# Reading an antibody interface with L-dopachrome isomerase

The target is a bacterial L-dopachrome isomerase, possibly one domain of the full protein. The site spans helices and neighbouring loops.

Target sequence: MPFIDSKITVKMSEEKKEAIKTELGQAVSILSKPESFLMVGFDDEYCLYMGGSKLEKGAFVAVSLFGNASSEACEKMTAEICRIYEQQLGIPQDKVYVSYTGVRDWGWNGRNL

The binder is an antibody Fv, with its heavy chain (HC) and light chain (LC) each numbered sequentially. Residues without a chain label belong to the target.

Starting design: VH: DVQLQESGPSLVKPSQTLSLTCSVTGDSKKPINLSWIRKFPGNRLEYMGYVTYRGISDYNPSLKSRISITRDTSKNQYYLDLNSVTTEDTATYYCANIWLDYWGQGTLVTVSA VL: DIVLTQSPATLSVTPGNSVSLSCRASQSVYMFLHWYQQKSHESPRLLIKYAEELESGIPSRFRGRGRGTRFRLSINSVETEDFGMYFCQQSWEWPFTFGGGTKLEIK

Predicted complex (target, then binder):
């Protein structure tokens, strides 16, 4: 039950959304989580400031997980997320934050897991 | 659409390295998340580890000091190396995708002096 | 590691009858439990994913149920091609693990 919510400064074409969604879907296996329950959300043309300066190319990526993933797995996933956004959108890796939240209570299909 | 085929020696001597290849064919042109599984005599299955589509590997802790899973994307081939084998490594070895939706046919490897 | 215990070890059935196979996890795996069939000289085949979801191409006589630590695979009106080994597998916690299997054989 992972949710990857990306707030991204640049505009994304539908082709780019599909491409990044596909790569994130494959990458979620790094967290030992299946793609089949993955939600991926994009909020493009998002206004971000870092260090008091507006980012031309930047992203904040929030990863919510039912349960937890190891710090080692999260580190590997961060490297992959940063690589994906650099390759696909030209976002410098030092302008990407990734956060991980382990969620104890997760609702799906009218009930909690 | 995607077919997996294991190949390699059927007999390996104790203390040697067991090396197997998984060849991927079919409609897919993209790298996959590939795993290795083995089945011991007596029907016990073990998930050995995987390599992601970007070459990031993770291994069953029981094997971590002896196992390496790698790939050659130009050949669409994936490799298992298991060092310092003993007769207890005698098993049928399978490659599959990480979520075990589809499997190769398997190859029996006997470790014997 | 999460231990999956399958019972019975062997189940004898006359074709046309129905059976139920059990898988118990040593801790909750929620719905991250999958069922595989393996016939002699064949690779495992995915039957049921995420406890209750029938894999595409699998006959509807197969049904999975359960969550948490207790799971069952039901086969309604067993056919001759159904004989073989059945394994459960969890994908909740790394390393992923398998049950010891149930052999379904002709009575």
């Amino acid at each position: 039950m992972p949710f990857i919510d990306s707030k991204i400064t640049v505009k994304m074409s539908e082709e780019k959304k599909e491409a990044i969604k596909t790569e994130l879907g494959q990458a979620v296996s790094i967290l030992s989580k299946p793609e089949s329950f993955l939600m991926v959300g994009f909020d493009d043309e998002y206004c971000l400031y870092m260090g008091g300066s507006k980012l031309e190319k930047g992203a904040f990526v929030a990863v919510s997980l039912f349960g937890n993933a190891s710090s080692e797995a999260c580190e590997k996933m961060t490297a992959e997320i940063c690589r994906i956004y650099e390759q696909q959108l030209g976002i410098p890796q030092d302008k990407v934050y990734v956060s991980y939240t382990g969620v104890r209570d997760w609702g799906w299909n009218g009930r909690n897991l | 659409d995607v077919q997996l085929q294991e190949s390699g020696p059927s007999l390996v001597k104790p203390s040697q390295t067991l090396s197997l290849t998984c060849s991927v064919t079919g409609d897919s042109k993209k790298p996959i998340n590939l795993s290795w599984i083995r089945k011991f005599p007596g029907n016990r299955l073990e998930y050995m580890g995987y390599v992601t589509y970007r070459g990031i590997s993770d291994y069953n802790p029981s094997l971590k000091s002896r196992i390496s899973i790698t790939r050659d994307t130009s050949k669409n081939q994936y490799y298992l190396d298991l060092n310092s084998v003993t007769t207890e490594d005698t098993a049928t070895y399978y490659c599959a995708n990480i979520w075990l939706d589809y499997w190769g046919q398997g190859t029996l490897v006997t470790v014997s002096a | 590691d999460i231990v999956l215990t399958q019972s019975p070890a062997t189940l004898s059935v006359t074709p046309g009858n129905s059976v139920s196979l059990s898988c118990r996890a040593s801790q909750s795996v929620y719905m991250f439990l999958h069922w595989y069939q393996q016939k002699s000289h064949e690779s495992p085949r995915l039957l049921i994913k995420y406890a209750e979801e029938l894999e595409s191409g699998i006959p509807s006589r197969f049904r999975g149920r359960g969550r948490g630590t207790r799971f069952r695979l039901s086969i309604n009106s067993v056919e001759t091609e159904d004989f073989g080994m059945y394994f459960c597998q969890q994908s909740w916690e790394w390393p992923f693990t398998f049950g010891g299997g149930t052999k379904l054989e002709i009575k």

All structures and binding outcomes here come from calculation, not measurement. Each mutant is built on and compared with the baseline, the best design so far.

## 1. What does HC Y50F/S57T with LC W94Q do?

Prediction: The mutant ranks better and becomes the baseline.

In CDR-L3, LC Trp94 only grazes Ser32, whereas glutamine hydrogen-bonds to it. In CDR-H2, HC position 50 stays marginal, and HC Thr57 keeps the backbone hydrogen bond to Lys76. LC Arg67 loses its bond to Asn112. A polar partner plausibly suits Ser32, but no single mutation can take the credit.

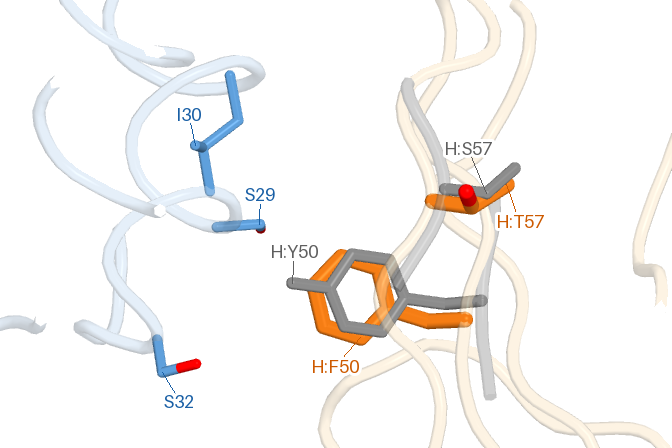
HC Y50F/S57T near Ser29, Ile30 and Ser32, with old side chains gray, new ones orange and target residues blue. Only one of the repeated predictions is pictured each time, with dashes for its possible hydrogen bonds; the text follows the consensus of the predictions, so the two can differ.

## 2. How does LC F32I fare?

Prediction: It is predicted to bind worse, so the baseline stays.

LC Phe32 in CDR-L1 brushes Met1, Pro34 and Phe66. Isoleucine makes no lasting contact, although LC Met31 gains packing against Leu113. The ring may fill space that a shorter, branched side chain cannot.

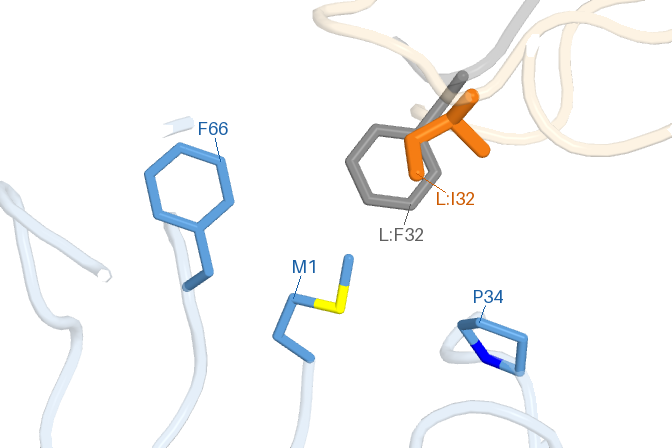
LC F32I with Met1, Pro34 and Phe66.

## 3. What follows from HC Y53R/W99I with LC Q94N?

Prediction: This mutant ranks far worse and is dropped.

In the baseline, HC Tyr53 lies against Gln26 and Ala27 and hydrogen-bonds to Glu80 and the Glu23 backbone. HC Trp99 covers Ser29, Ser32, Lys33 and Pro34, while LC Gln94 bonds to Ser32. The mutant cannot be placed reliably on the target, so its contacts offer no explanation.

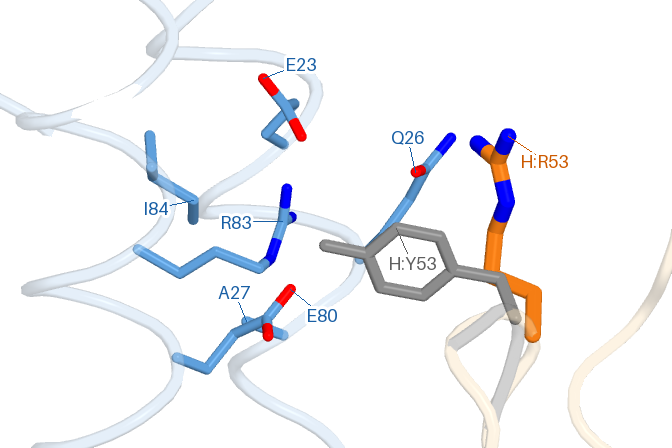
HC Y53R with Glu23, Gln26, Ala27 and Glu80.

## 4. What about HC R54H/W99F with LC W92L?

Prediction: It ranks about the same, and the baseline stands.

HC Phe99 preserves tryptophan's contacts. HC His54 only skims Glu80 and Arg83, where arginine packs, and LC Leu92 gives up Phe66 and Gly67. Elsewhere, HC Lys30 gains a salt bridge to Glu35. Gains and losses may cancel.

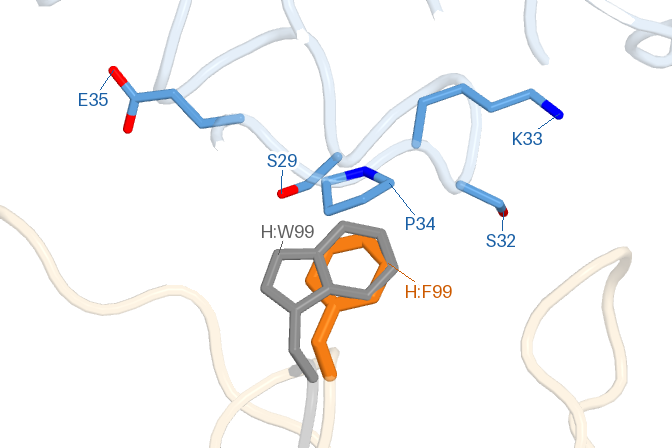
HC W99F with Ser29, Ser32, Lys33, Pro34 and Glu35.

## 5. Where does HC Y53V rank?

Prediction: It scores about level with the baseline and is not kept.

Valine at this CDR-H2 position still meets Gln26, but loses tyrosine's Ala27 contact and its hydrogen bonds to Glu23 and Glu80. Those bonds apparently add little, perhaps because water can replace them.

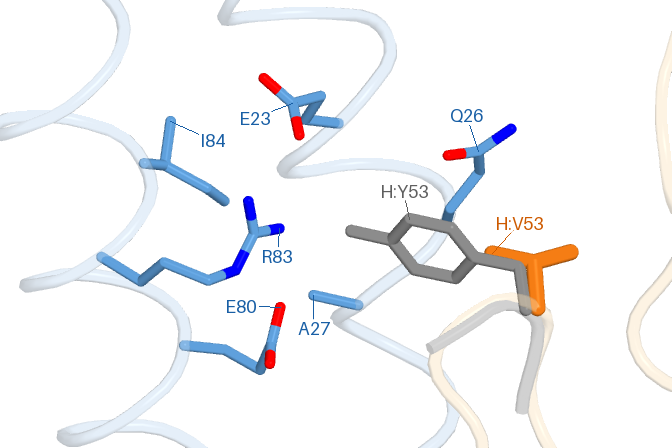
HC Y53V with Glu23, Gln26, Ala27 and Glu80.

## 6. What does HC P31K do?

Prediction: The calculation favors it, making it the new baseline.

In CDR-H1, a backbone hydrogen bond to Gln26 gives way to lysine packing against that residue. HC Tyr53 loses its Gln26 packing and Glu80 bond, while LC Arg67 regains its bond to the Asn112 backbone. Lysine's long side chain, or release from proline's rigidity, may let the loop settle better.

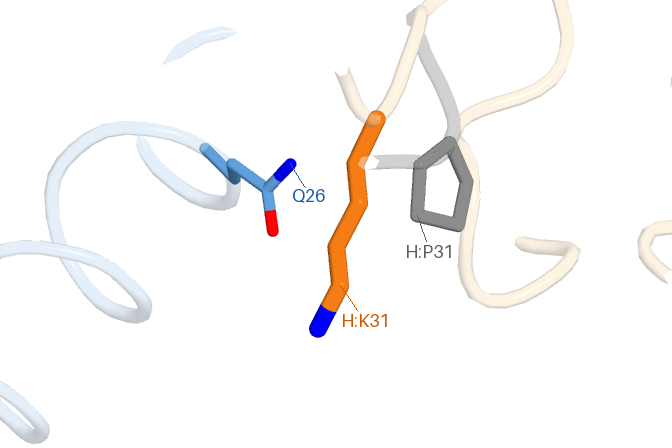
HC P31K beside Gln26.

## 7. How does HC W99F fare alone?

Prediction: It is predicted to bind better and is carried forward.

Either ring at this CDR-H3 position rests on Ser32, Lys33 and Pro34, but LC Gln94 now also packs against Ser32. The smaller ring may allow a closer fit. In mutant 4, the accompanying mutations or the earlier baseline may mask this benefit.

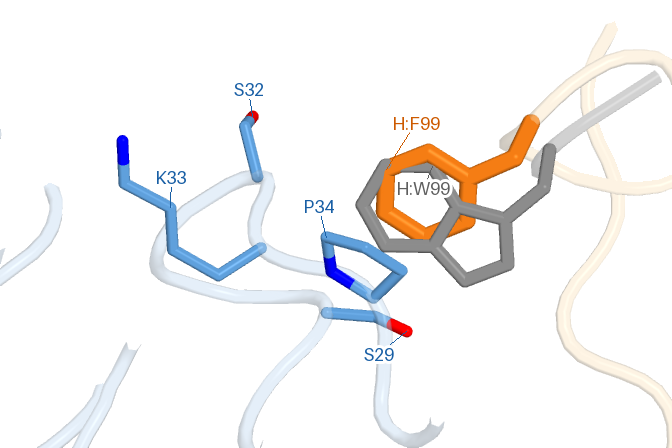
HC W99F with Ser29, Ser32, Lys33 and Pro34.

## 8. What happens with HC R54I?

Prediction: The mutant scores far below the baseline and is discarded.

HC Arg54 in CDR-H2 lies along Glu80 and Arg83 and forms a salt bridge with Glu80. Isoleucine retains only the Glu80 packing, and neighbouring HC Ile56 loses its own contact there. Arginine's reach and charge seem to outweigh any repulsion from Arg83.

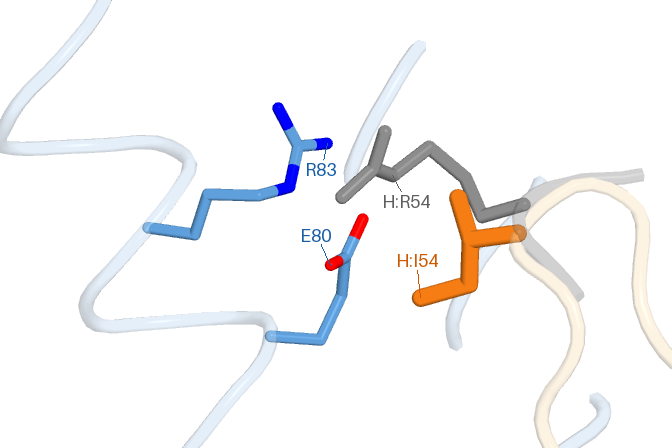
HC R54I with Glu80 and Arg83.

## 9. What about HC I32V/I56V with LC W92F?

Prediction: The ranking hardly moves, so the baseline remains.

Neither residue at HC position 32 holds a target contact. HC Val56 reaches Ile30, Lys76 and Glu80, as isoleucine does, while LC Phe92 keeps Phe66 but loses Gly67. Smaller side chains of similar character appear tolerated.

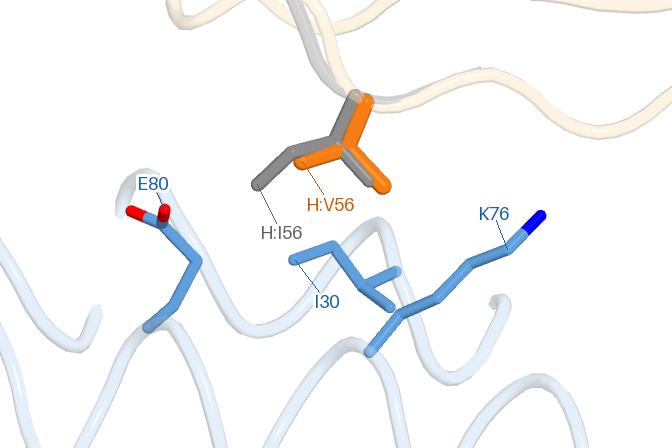
HC I56V with Ile30, Lys76 and Glu80.

## 10. Where does LC Q94R rank?

Prediction: It is a poorer predicted binder, and glutamine stays.

Arginine keeps the hydrogen bond and packing at Ser32 and adds bonds to the backbones of Ser29 and Ile30. The contacts alone do not explain the decline. One possibility is that stripping water from a charged group costs more than the new bonds repay.

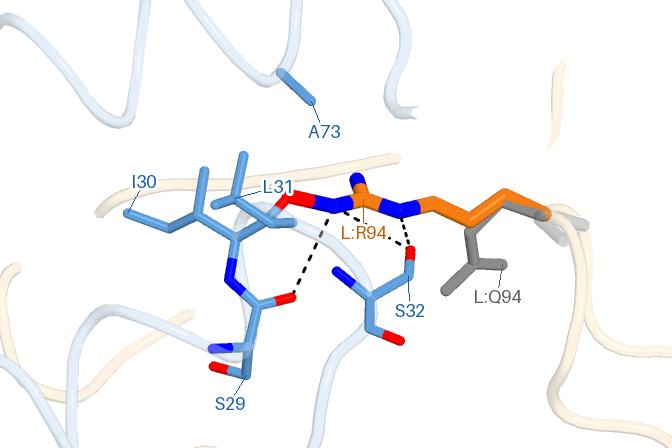
LC Q94R with Ser29, Ile30 and Ser32.

## 11. What does LC Y30H do?

Prediction: It is predicted to bind about as well and is not adopted.

LC Tyr30 in CDR-L1 touches Phe66 and Leu113, while histidine reaches only Phe66. A smaller ring seems sufficient, suggesting that this Leu113 contact is dispensable.

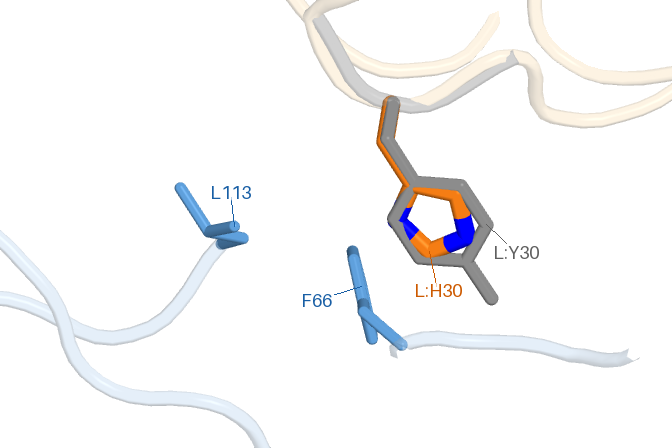
LC Y30H with Phe66 and Leu113.

## 12. How does HC I56V with LC L54R/W92F fare?

Prediction: The calculation shows no clear preference, leaving the baseline in place.

HC Val56 again preserves isoleucine's contacts, and this time LC Phe92 holds both Phe66 and Gly67. LC position 54, in CDR-L2, does not engage the target as either leucine or arginine. A largely preserved interface fits the outcome.

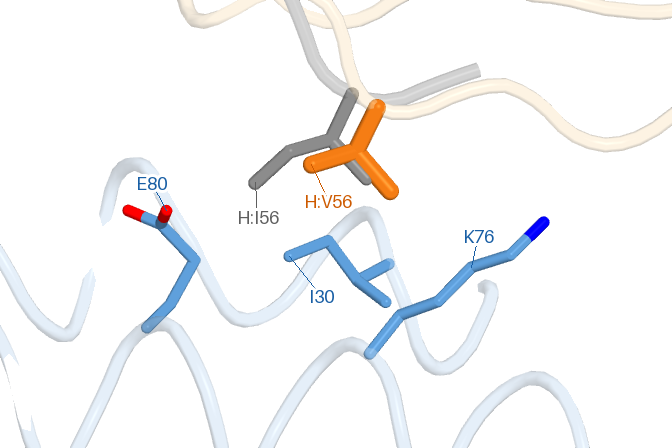
HC I56V beside Ile30, Lys76 and Glu80.

## 13. What follows from HC K29I/I56V with LC W92F?

Prediction: This combination ranks worse and is set aside.

HC Val56 loses Glu80, while LC Phe92 keeps tryptophan's partners. Since both mutations are tolerated in mutants 9 and 12, suspicion falls on HC K29I in CDR-H1, though it is not tested alone. Neither residue there makes steady target contact, so any effect is presumably indirect.

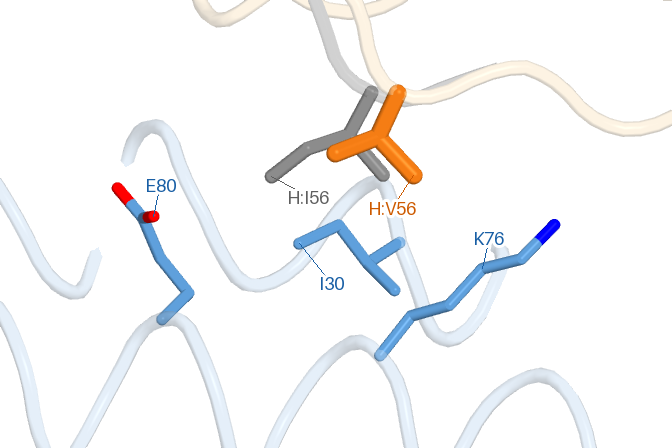
HC I56V shown with Ile30, Lys76 and Glu80.

## 14. What happens with HC F50Y/R54H and LC M31I?

Prediction: The calculation strongly disfavors it, and the baseline holds.

HC His54 hydrogen-bonds to Arg83 but lacks the Glu80 salt bridge. In CDR-L1, flexible LC Met31 reaches Met1, Phe37 and Trp108, whereas branched isoleucine meets only Leu113. HC Tyr50 remains peripheral, and LC Gln94 and LC Phe96 both let go of Ser32. With several patches disturbed, the cause cannot be singled out.

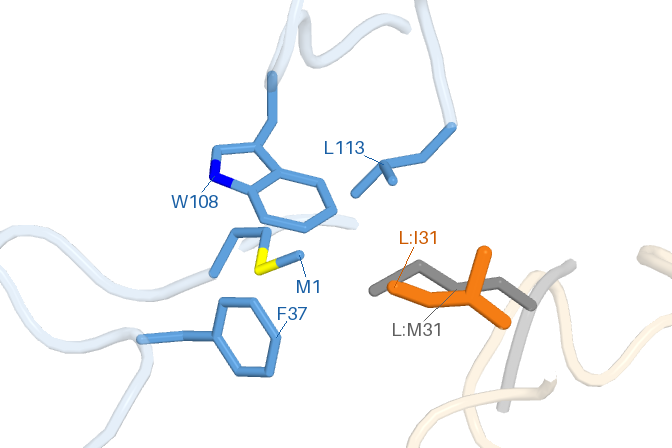
LC M31I with Met1, Phe37, Trp108 and Leu113.

## 15. Where does HC F50S/F99M with LC Y50F rank?

Prediction: It ranks far worse and is not retained.

HC Met99 keeps Pro34 but loses Ser32 and Lys33. HC Ser50 gives up phenylalanine's light contacts, and LC Phe96 loses Ser32. In CDR-L2, LC Phe50 keeps Phe37 and adds Pro34. Thinner aromatic packing around Ser32 is a plausible cause, though the mutations are not separated.

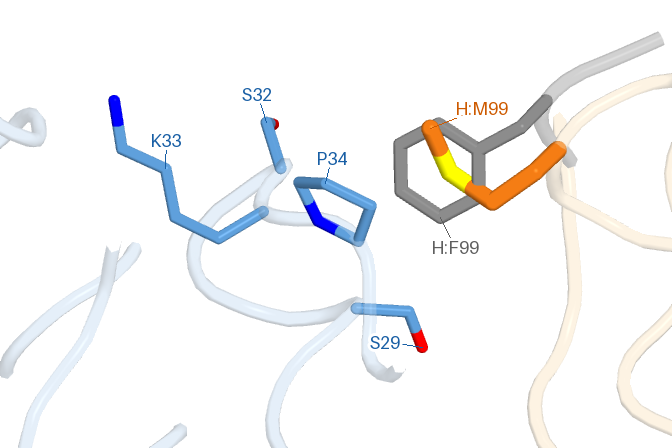
HC F99M with Ser29, Ser32, Lys33 and Pro34.

## 16. What about HC F99W with LC Y30Q/Y50R?

Prediction: It is a far poorer predicted binder, and the baseline is unchanged.

HC Trp99 keeps the same partners but reverses a favored mutation. LC Gln30 holds Phe66 and loses Leu113. LC Arg50 still meets Phe37, putting a charge beside a nonpolar patch, and LC Met31 loses Met1, Phe37 and Trp108. Disruption of that patch may add to the cost of the reversal.

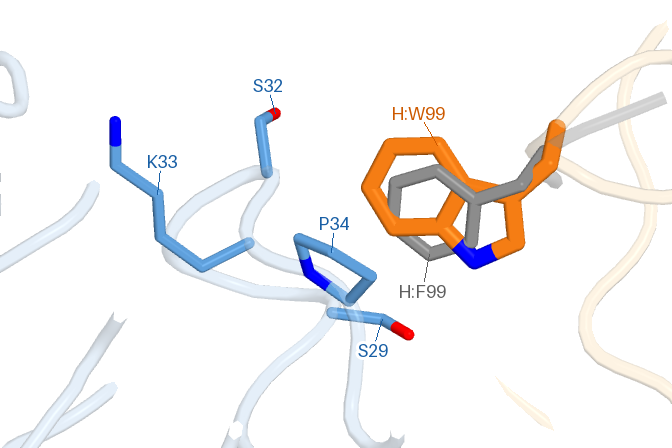
HC F99W with Ser29, Ser32, Lys33 and Pro34.

## What does this target want from a binder?

The best design is mutant 7, carrying HC P31K/Y50F/S57T/W99F and LC W94Q. It ranks far better than the start, and its interface is modelled with confidence.

Final design: VH: DVQLQESGPSLVKPSQTLSLTCSVTGDSKKKINLSWIRKFPGNRLEYMGFVTYRGITDYNPSLKSRISITRDTSKNQYYLDLNSVTTEDTATYYCANIFLDYWGQGTLVTVSA VL: DIVLTQSPATLSVTPGNSVSLSCRASQSVYMFLHWYQQKSHESPRLLIKYAEELESGIPSRFRGRGRGTRFRLSINSVETEDFGMYFCQQSWEQPFTFGGGTKLEIK

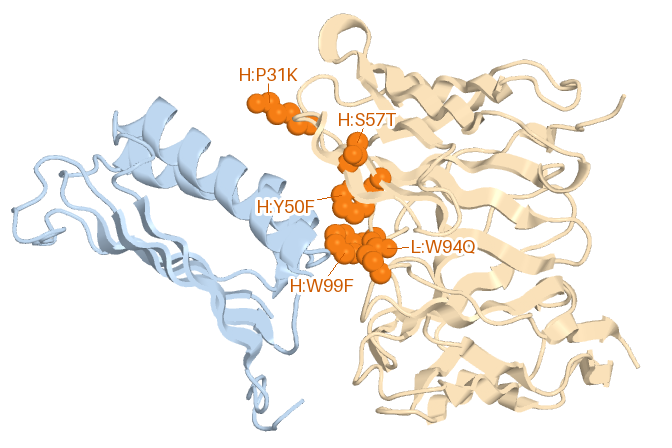
The final complex, with the target pale blue, the binder pale orange and side chains that differ from the start as orange spheres.

Around Ser32, Lys33 and Pro34, the predictions favor a compact aromatic at HC 99, with phenylalanine ahead of tryptophan. Ser32 also meets LC Phe96 and LC 94, where neutral glutamine is preferred to arginine. Along the helices, they favor lysine over proline at HC 31, against Gln26, and a long, positive arginine at HC 54, facing Glu80. HC Asn33 and the HC Thr57 backbone supply further hydrogen bonds.

For the nonpolar surface around Met1, Phe37 and Phe66, the predictions favor keeping the ring of LC Phe32. They also point to retaining LC Met31 and an aromatic at LC 50, though only through combined mutations. There is more latitude at HC 53, HC 56, LC 30 and LC 92, where certain smaller residues leave predicted binding similar.

The single mutations to avoid are HC R54I, LC F32I and LC Q94R, and combinations that remove the ring at HC 99 are strongly disfavored. Extra hydrogen bonds alone do not guarantee a better predicted binder.